# Swapping nanobody side chains against sulfite reductase

A proline lies exposed on a helix of our target, sulfite reductase from Desulfovibrionales, with a tryptophan and several acidic residues nearby. What should a nanobody offer such a surface?

Target sequence: MATVEFKGNNFEVDEDGFLQRFEDWNPDWVEFVMESEGIKEMTDEHQKVLDFLQDYYKKNGIAPMVRILSKVTGYKLKHIYELFPSGPGKGACKMAGLPKPTGCV

Starting nanobody: QVQLVETGGGSVQAGDSLTLSCAASERFYRIKIMGWYRQVPGKEREPVAALRTSDGRTNYADSVEGRFTISRDNAKNTMYLRMSSLKPEDTAVYYCAAELRSGRRDPEVYWGQGTQVTVSS

Modelled complex:
Amino acid sequence: MATVEFKGNNFEVDEDGFLQRFEDWNPDWVEFVMESEGIKEMTDEHQKVLDFLQDYYKKNGIAPMVRILSKVTGYKLKHIYELFPSGPGKGACKMAGLPKPTGCV
Amino acid sequence: QVQLVETGGGSVQAGDSLTLSCAASERFYRIKIMGWYRQVPGKEREPVAALRTSDGRTNYADSVEGRFTISRDNAKNTMYLRMSSLKPEDTAVYYCAAELRSGRRDPEVYWGQGTQVTVSS
């Protein structure tokens, strides 16, 4: 368990680098994670995925299954991996500040 | 922390067009929703138009649908409200509003100072 200081934020992270408290999330978290995930720029497609993940989590209290993410965004799993090289779980859900999802690994 | 500055208000005659601008101090990737509200003295502030920044989806109040258009210029961090076929009923103070992206359950909404639009018969 560690604290990351980035752009005036103090993010608490677990051993896998996931954000401990979703309520601490803001777009600076995305910038911090982009570096380690090899994502050089955020596009509208990236943001669409992250917004959906957060909206779903705020409503349901859990991350969506990959099938739901794919259906709602219209992005096939291959395209999600193109956007987030570490995949929907370790990539997209991590960047969205969600906990490790059971279906989004 | 977000500063919003409305410009473009003024006095016009019924049937005229007017475009309002809202310049934001934050880049749009930090803002989830931007919108326009209006308030007539003695009444509650009411929504006019909203724009979702991730995909550009828009919503309009029934009273302005077909007459008003919300748009944005990401390079200038500026949102616009093009108002056409103005009616005296559109007379109000118009406010720009922004909701930031946040993990908090009740995200903060920031408001501009307002700009007066007056439509005469």

Every structure and binding effect here is computed by prediction, not measured. Numbering is sequential along each chain.

At the start, the binder's Tyr29 and Arg30, in CDR1, rest on that proline, Pro27. Tyr29 hydrogen-bonds to target Glu31, and Arg30 forms salt bridges with target Asp28 and Glu31. Target Asp51 accepts a hydrogen bond from Ser54 in CDR2 and pairs with Arg101 in CDR3. This design is our first reference, the best so far, on which each round's swaps are made.

## R30D+R101F+R104T

Is predicted binding diminished in the R30D+R101F+R104T variant? Yes, diminished. Binder Arg30 and Arg101 give up their salt bridges, Arg104 had little contact to lose, and the nanobody docks differently, with none of the replacements steadily engaged. Removing three positive charges and adding a negative one probably suits this acidic site poorly.

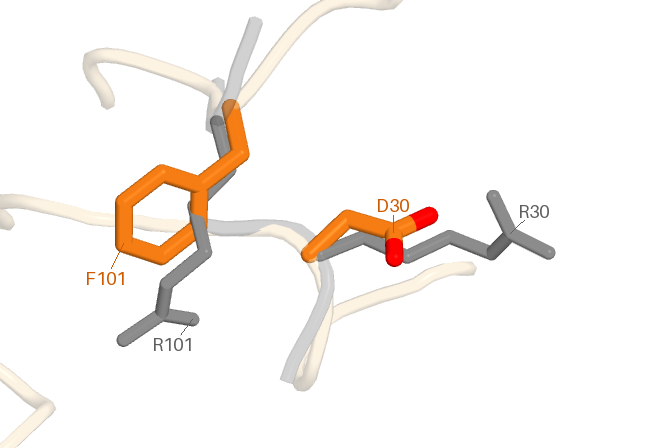
R101F and R30D, with the old binder overlaid on the new pose, old side chains gray and new ones orange; target residues, elsewhere blue, are too distant to draw. Dashes in these pictures mark polar contacts in a single prediction; only those that persist from model to model count as bonds in the text.

## R30Q+S54G+R101D

Is R30Q+S54G+R101D predicted to bind more tightly than the reference? No, far less tightly. No reliable placement emerges, so we can only infer why: both binder side chains that bonded to target Asp51 are gone, and the new Asp101 could repel it.

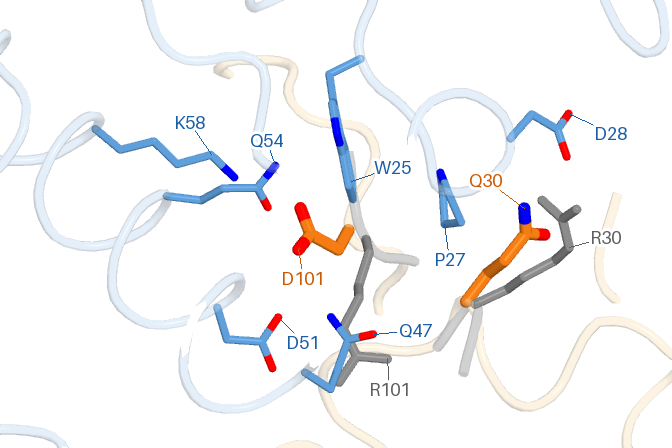
R101D and R30Q overlaid on the earlier pose, near target Pro27, Asp28 and Asp51.

## Y29L+S102G+G103I

Does Y29L+S102G+G103I compromise modelled binding? Yes, severely, and the docking becomes uncertain. Leucine cannot reproduce Tyr29's hydrogen bond to target Glu31. Binder Gly103 was bonded backbone to backbone with target Trp25, a close approach that branched isoleucine may hinder.

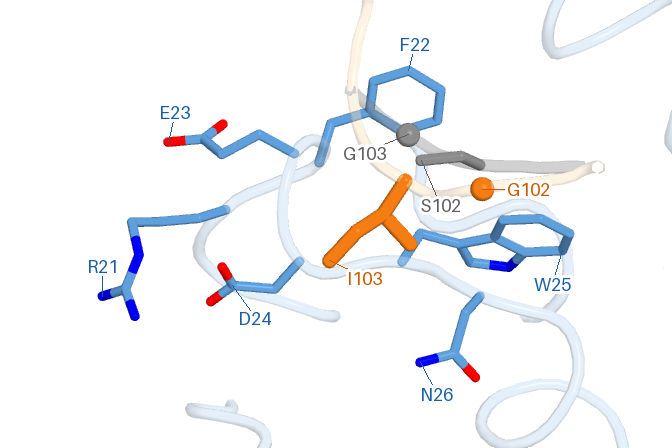
G103I and S102G overlaid on the earlier pose, near target Phe22, Glu23 and Trp25.

## Y29V+S102T+G103D+R104W

Is computed binding diminished with Y29V+S102T+G103D+R104W? Yes, greatly, leaving no trustworthy arrangement to inspect. Valine offers target Pro27 less surface than tyrosine did, and binder Asp103 might sit badly near target Glu23.

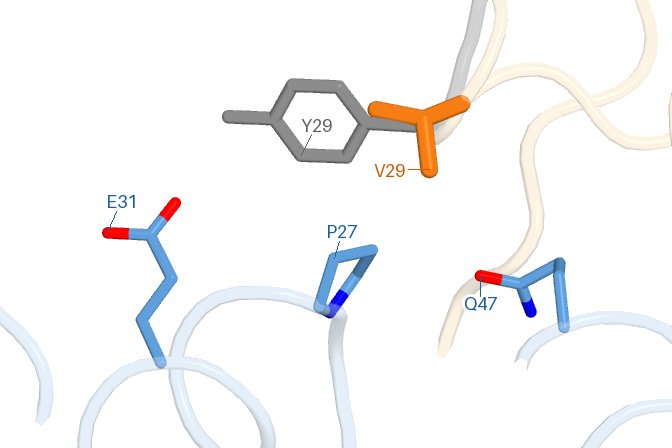
Y29V overlaid on the earlier pose, near target Pro27, Glu31 and Gln47.

## Y29W+R30K+L100R+R104G

Should we expect Y29W+R30K+L100R+R104G to bind more tightly than the reference? Yes, the prediction is tighter binding, and all four swaps enter the new reference.

The binder's broader Trp29 ring covers target Pro27, Val30, Glu31 and Met42. Lys30 keeps the salt bridge to target Glu31, despite lying near the target's Lys7. Where Leu100 had no lasting contact, Arg100 lies against target Pro27 and takes over the bridge to Asp28. Gly104 gains a backbone hydrogen bond with target Glu23.

The pose shifts, costing binder Lys32 its bridge to target Asp55 and Ser54 its bond to target Asp51. The gains apparently outweigh this, though no single swap can claim the credit.

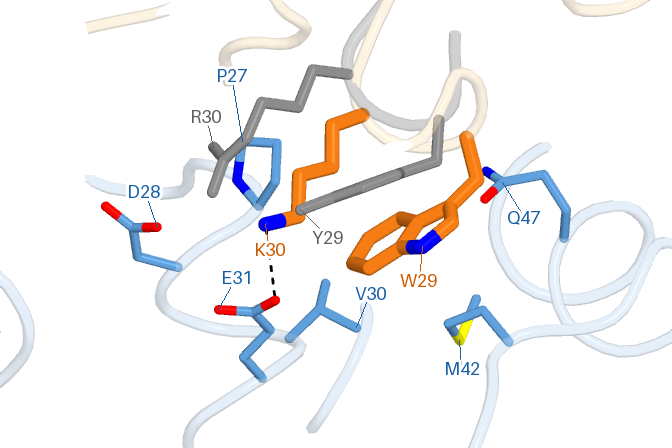
Y29W and R30K near target Pro27, Val30, Glu31 and Met42.

## S54I+R100K+G104V

Does S54I+R100K+G104V compromise predicted binding relative to this reference? Yes, badly. Binder Ile54 leans on target Asp51, but Lys100 loses arginine's hold on target Pro27 and Asp28, and Val104 loses the backbone bond to target Glu23. Nonpolar contact with an acid is probably poor compensation.

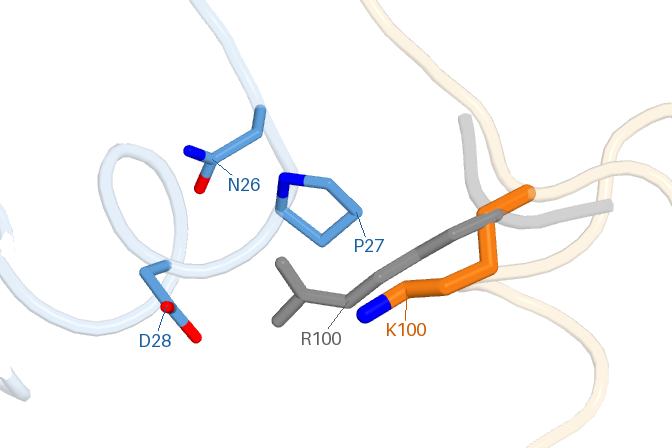
R100K near target Asn26, Pro27 and Asp28.

## R27T+R100Y+S102N+G103A

Is modelled binding diminished in R27T+R100Y+S102N+G103A? Yes, sharply. Binder Tyr100 still meets target Pro27 but offers Asp28 only a neutral hydrogen bond, so the lost charge may matter. Ala103 adds contact with target Phe22, Glu23 and Trp25, while binder positions 27 and 102 make little or none, before or after.

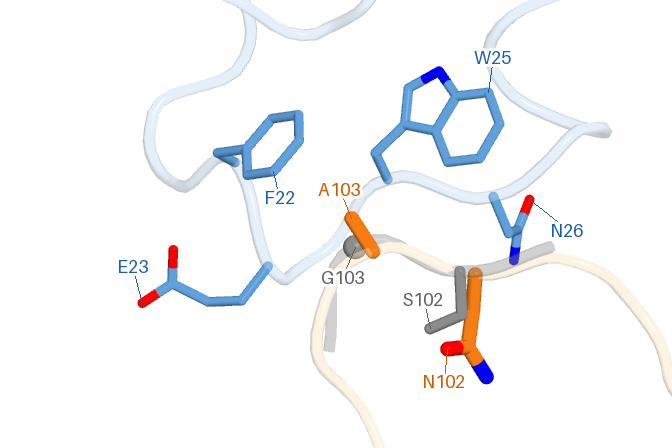
G103A and S102N near target Phe22, Glu23, Trp25 and Asn26.

## W29P+R100Y+R101K+G104K

Does W29P+R100Y+R101K+G104K bind more tightly in the prediction? No, much less tightly, and its position is unresolved. Four contacting binder residues change together. Proline plausibly cannot cover tryptophan's patch, and tyrosine cannot form a salt bridge with target Asp28.

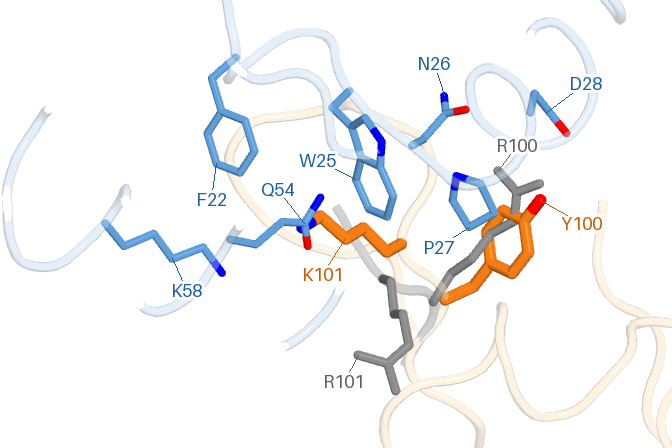
R101K and R100Y overlaid on the earlier pose, near target Trp25, Pro27 and Asp28.

## S54Q+R57S+R105P

Does S54Q+R57S+R105P compromise computed binding? No, it's an improvement, and all three swaps join the reference. Binder Ser54 only grazed target Asp51; the longer glutamine rests against it and hydrogen-bonds to target Asp55. That reach is a plausible explanation, but binder positions 57 and 105, which lack steady contacts before and after, could contribute through loop shape.

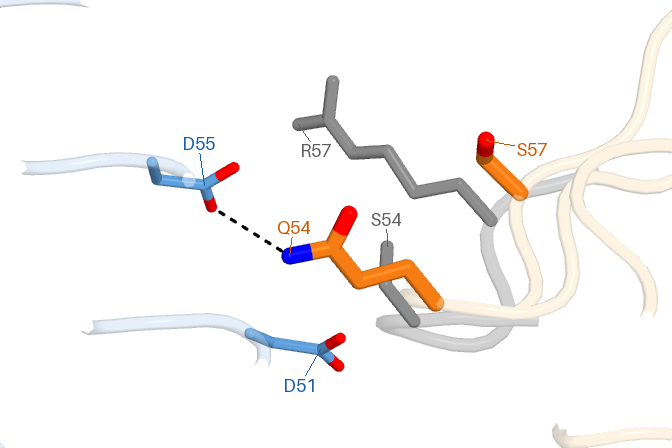
S54Q and R57S with target Asp51 and Asp55.

## R100I+R101V+S102G+G104W

Is predicted binding diminished by R100I+R101V+S102G+G104W? Yes, drastically, with no dependable docking. The binder arginines that paired with target Asp28 and Asp51 become hydrocarbon side chains, presumably leaving those charges unanswered.

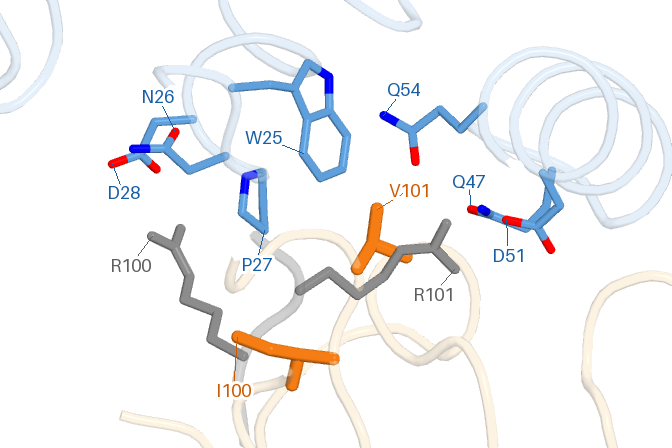
R101V and R100I with target Trp25, Pro27, Asp28 and Asp51.

## R100K+R101L+G103N

Is R100K+R101L+G103N expected to bind more tightly than the reference? No, far less tightly. Binder Asn103 gains hydrogen bonds to the target's Phe22 backbone and the target's own Gln54. Yet Lys100 only brushes target Asp28, and Leu101 stays on target Trp25 and Pro27 without bridging to Asp51. The extra bonds apparently cannot replace two charge pairs.

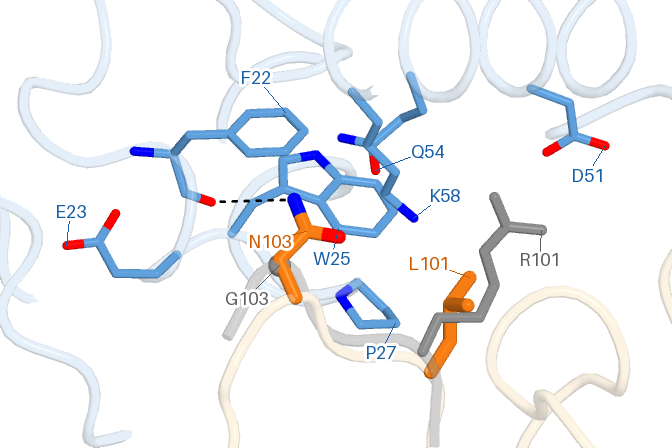
G103N and R101L near target Phe22, Trp25, Pro27, Asp51 and Gln54.

## R27K+K30E+R101K

Does R27K+K30E+R101K compromise modelled binding? Yes, it does. Binder Glu30 faces target Glu31, turning a salt bridge into likely repulsion. Lys101 keeps target Trp25 and Asp51 but lets go of Pro27, while binder position 27 loses only a glancing contact.

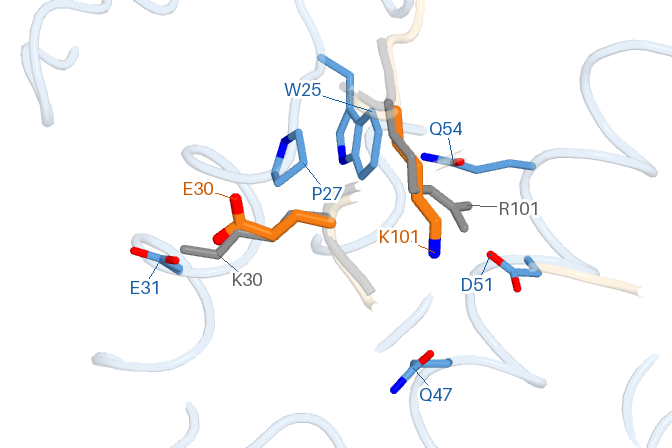
R101K and K30E near target Trp25, Pro27, Glu31 and Asp51.

## W29F+R100K+G104K

Is computed binding diminished in W29F+R100K+G104K? Yes, greatly. The binder's smaller Phe29 misses target Val30 and Met42, Lys100 disengages, and Lys104 loses the backbone bond to target Glu23. In the shifted pose, binder Lys30 trades target Glu31 for Asp28 and Lys32 regains target Asp55, evidently too little to compensate.

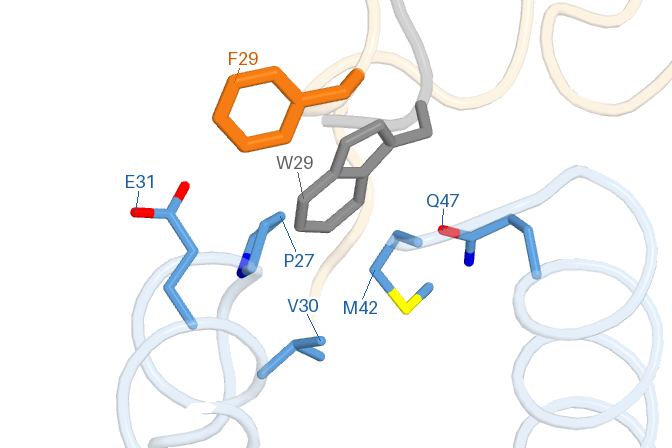
W29F near target Pro27, Val30, Glu31 and Met42.

## R27Y+W29Y+R101K+G104S

Is R27Y+W29Y+R101K+G104S predicted to bind more tightly? No, much less tightly. Binder Tyr29 touches target Met42 and Gln47 but leaves Pro27, Val30 and Glu31, and Lys101 also leaves the proline. Since the salt bridge at binder position 101 and the backbone bond at 104 survive, lost packing seems the likelier cause.

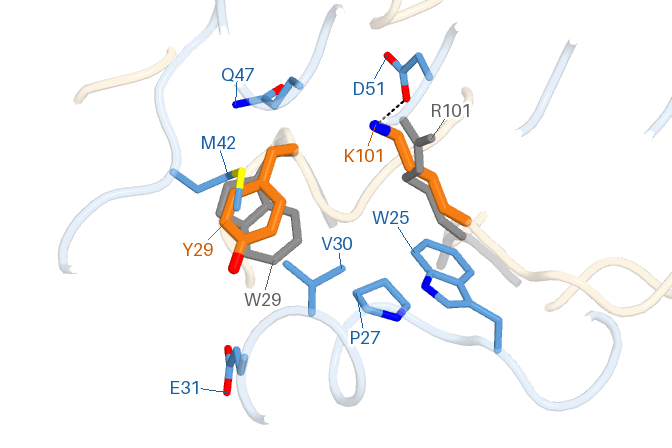
W29Y and R101K near target Trp25, Pro27, Met42 and Asp51.

## R100K+S102R+G103L

Does R100K+S102R+G103L compromise expected binding? Yes, heavily. Binder Lys100 keeps the bridge to target Asp28 but not the Pro27 contact, while Leu103 adds packing against target Phe22, Glu23 and Trp25. The binder's Gln54 loses target Asp51 and Asp55, suggesting that a bulkier CDR3 disturbs the fit elsewhere.

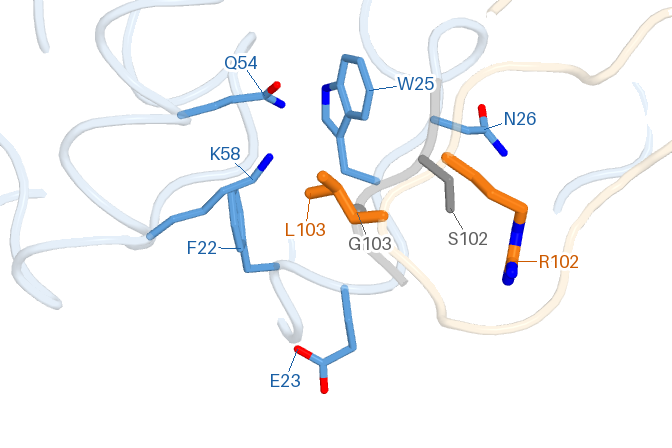
G103L and S102R near target Phe22, Glu23, Trp25 and Asn26.

## Q54N+R100K+R101Y+S102R

Is predicted binding diminished with Q54N+R100K+R101Y+S102R? Yes, steeply. Here binder Lys100 preserves both of arginine's contacts, and Arg102 bonds to the target's Glu23 backbone. The cost more likely lies with Tyr101, which cannot form a salt bridge to target Asp51, and the shorter Asn54, which loses target Asp55.

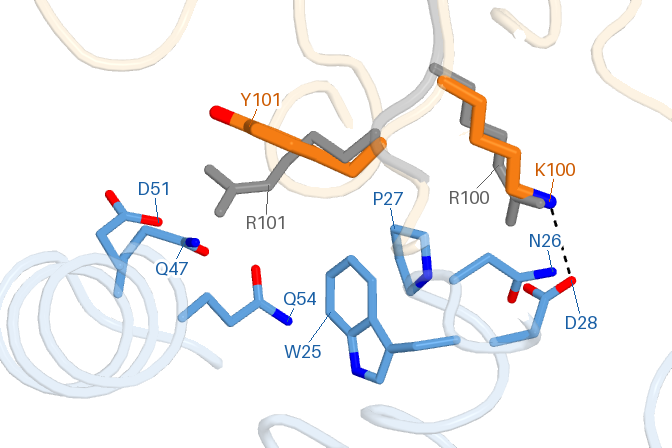
R101Y and R100K near target Trp25, Pro27, Asp28 and Asp51.

## What does this target want?

The best design overall carries Y29W+R30K+S54Q+R57S+L100R+R104G+R105P and has a confidently predicted interface.

Final sequence: QVQLVETGGGSVQAGDSLTLSCAASERFWKIKIMGWYRQVPGKEREPVAALRTQDGSTNYADSVEGRFTISRDNAKNTMYLRMSSLKPEDTAVYYCAAERRSGGPDPEVYWGQGTQVTVSS

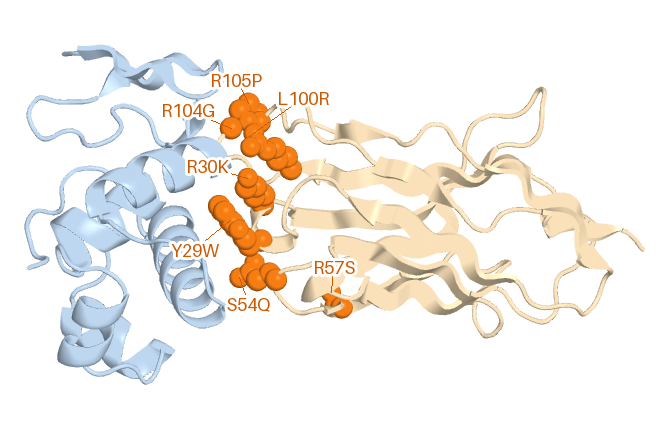
The whole final complex, target pale blue and binder pale orange, with side chains changed from the start as orange spheres.

The predictions favor covering target Pro27 while pairing with the acids around it. In CDR1, that means a broad tryptophan at 29, reaching target Val30 and Met42, and a positive side chain at 30 for target Glu31. In CDR2, glutamine at 54 is long and polar enough to bond to target Asp55.

In CDR3, they favor arginines at 100 and 101, which both lie against the proline while bridging to target Asp28 and Asp51 respectively. Glycines at 103 and 104 supply backbone bonds to target Trp25 and Glu23.

They disfavor acids facing acids, smaller residues at binder position 29, replacing either arginine even with lysine, and adding side chains to those glycines even when contacts increase. Because swaps always came in groups, each of these preferences remains an inference.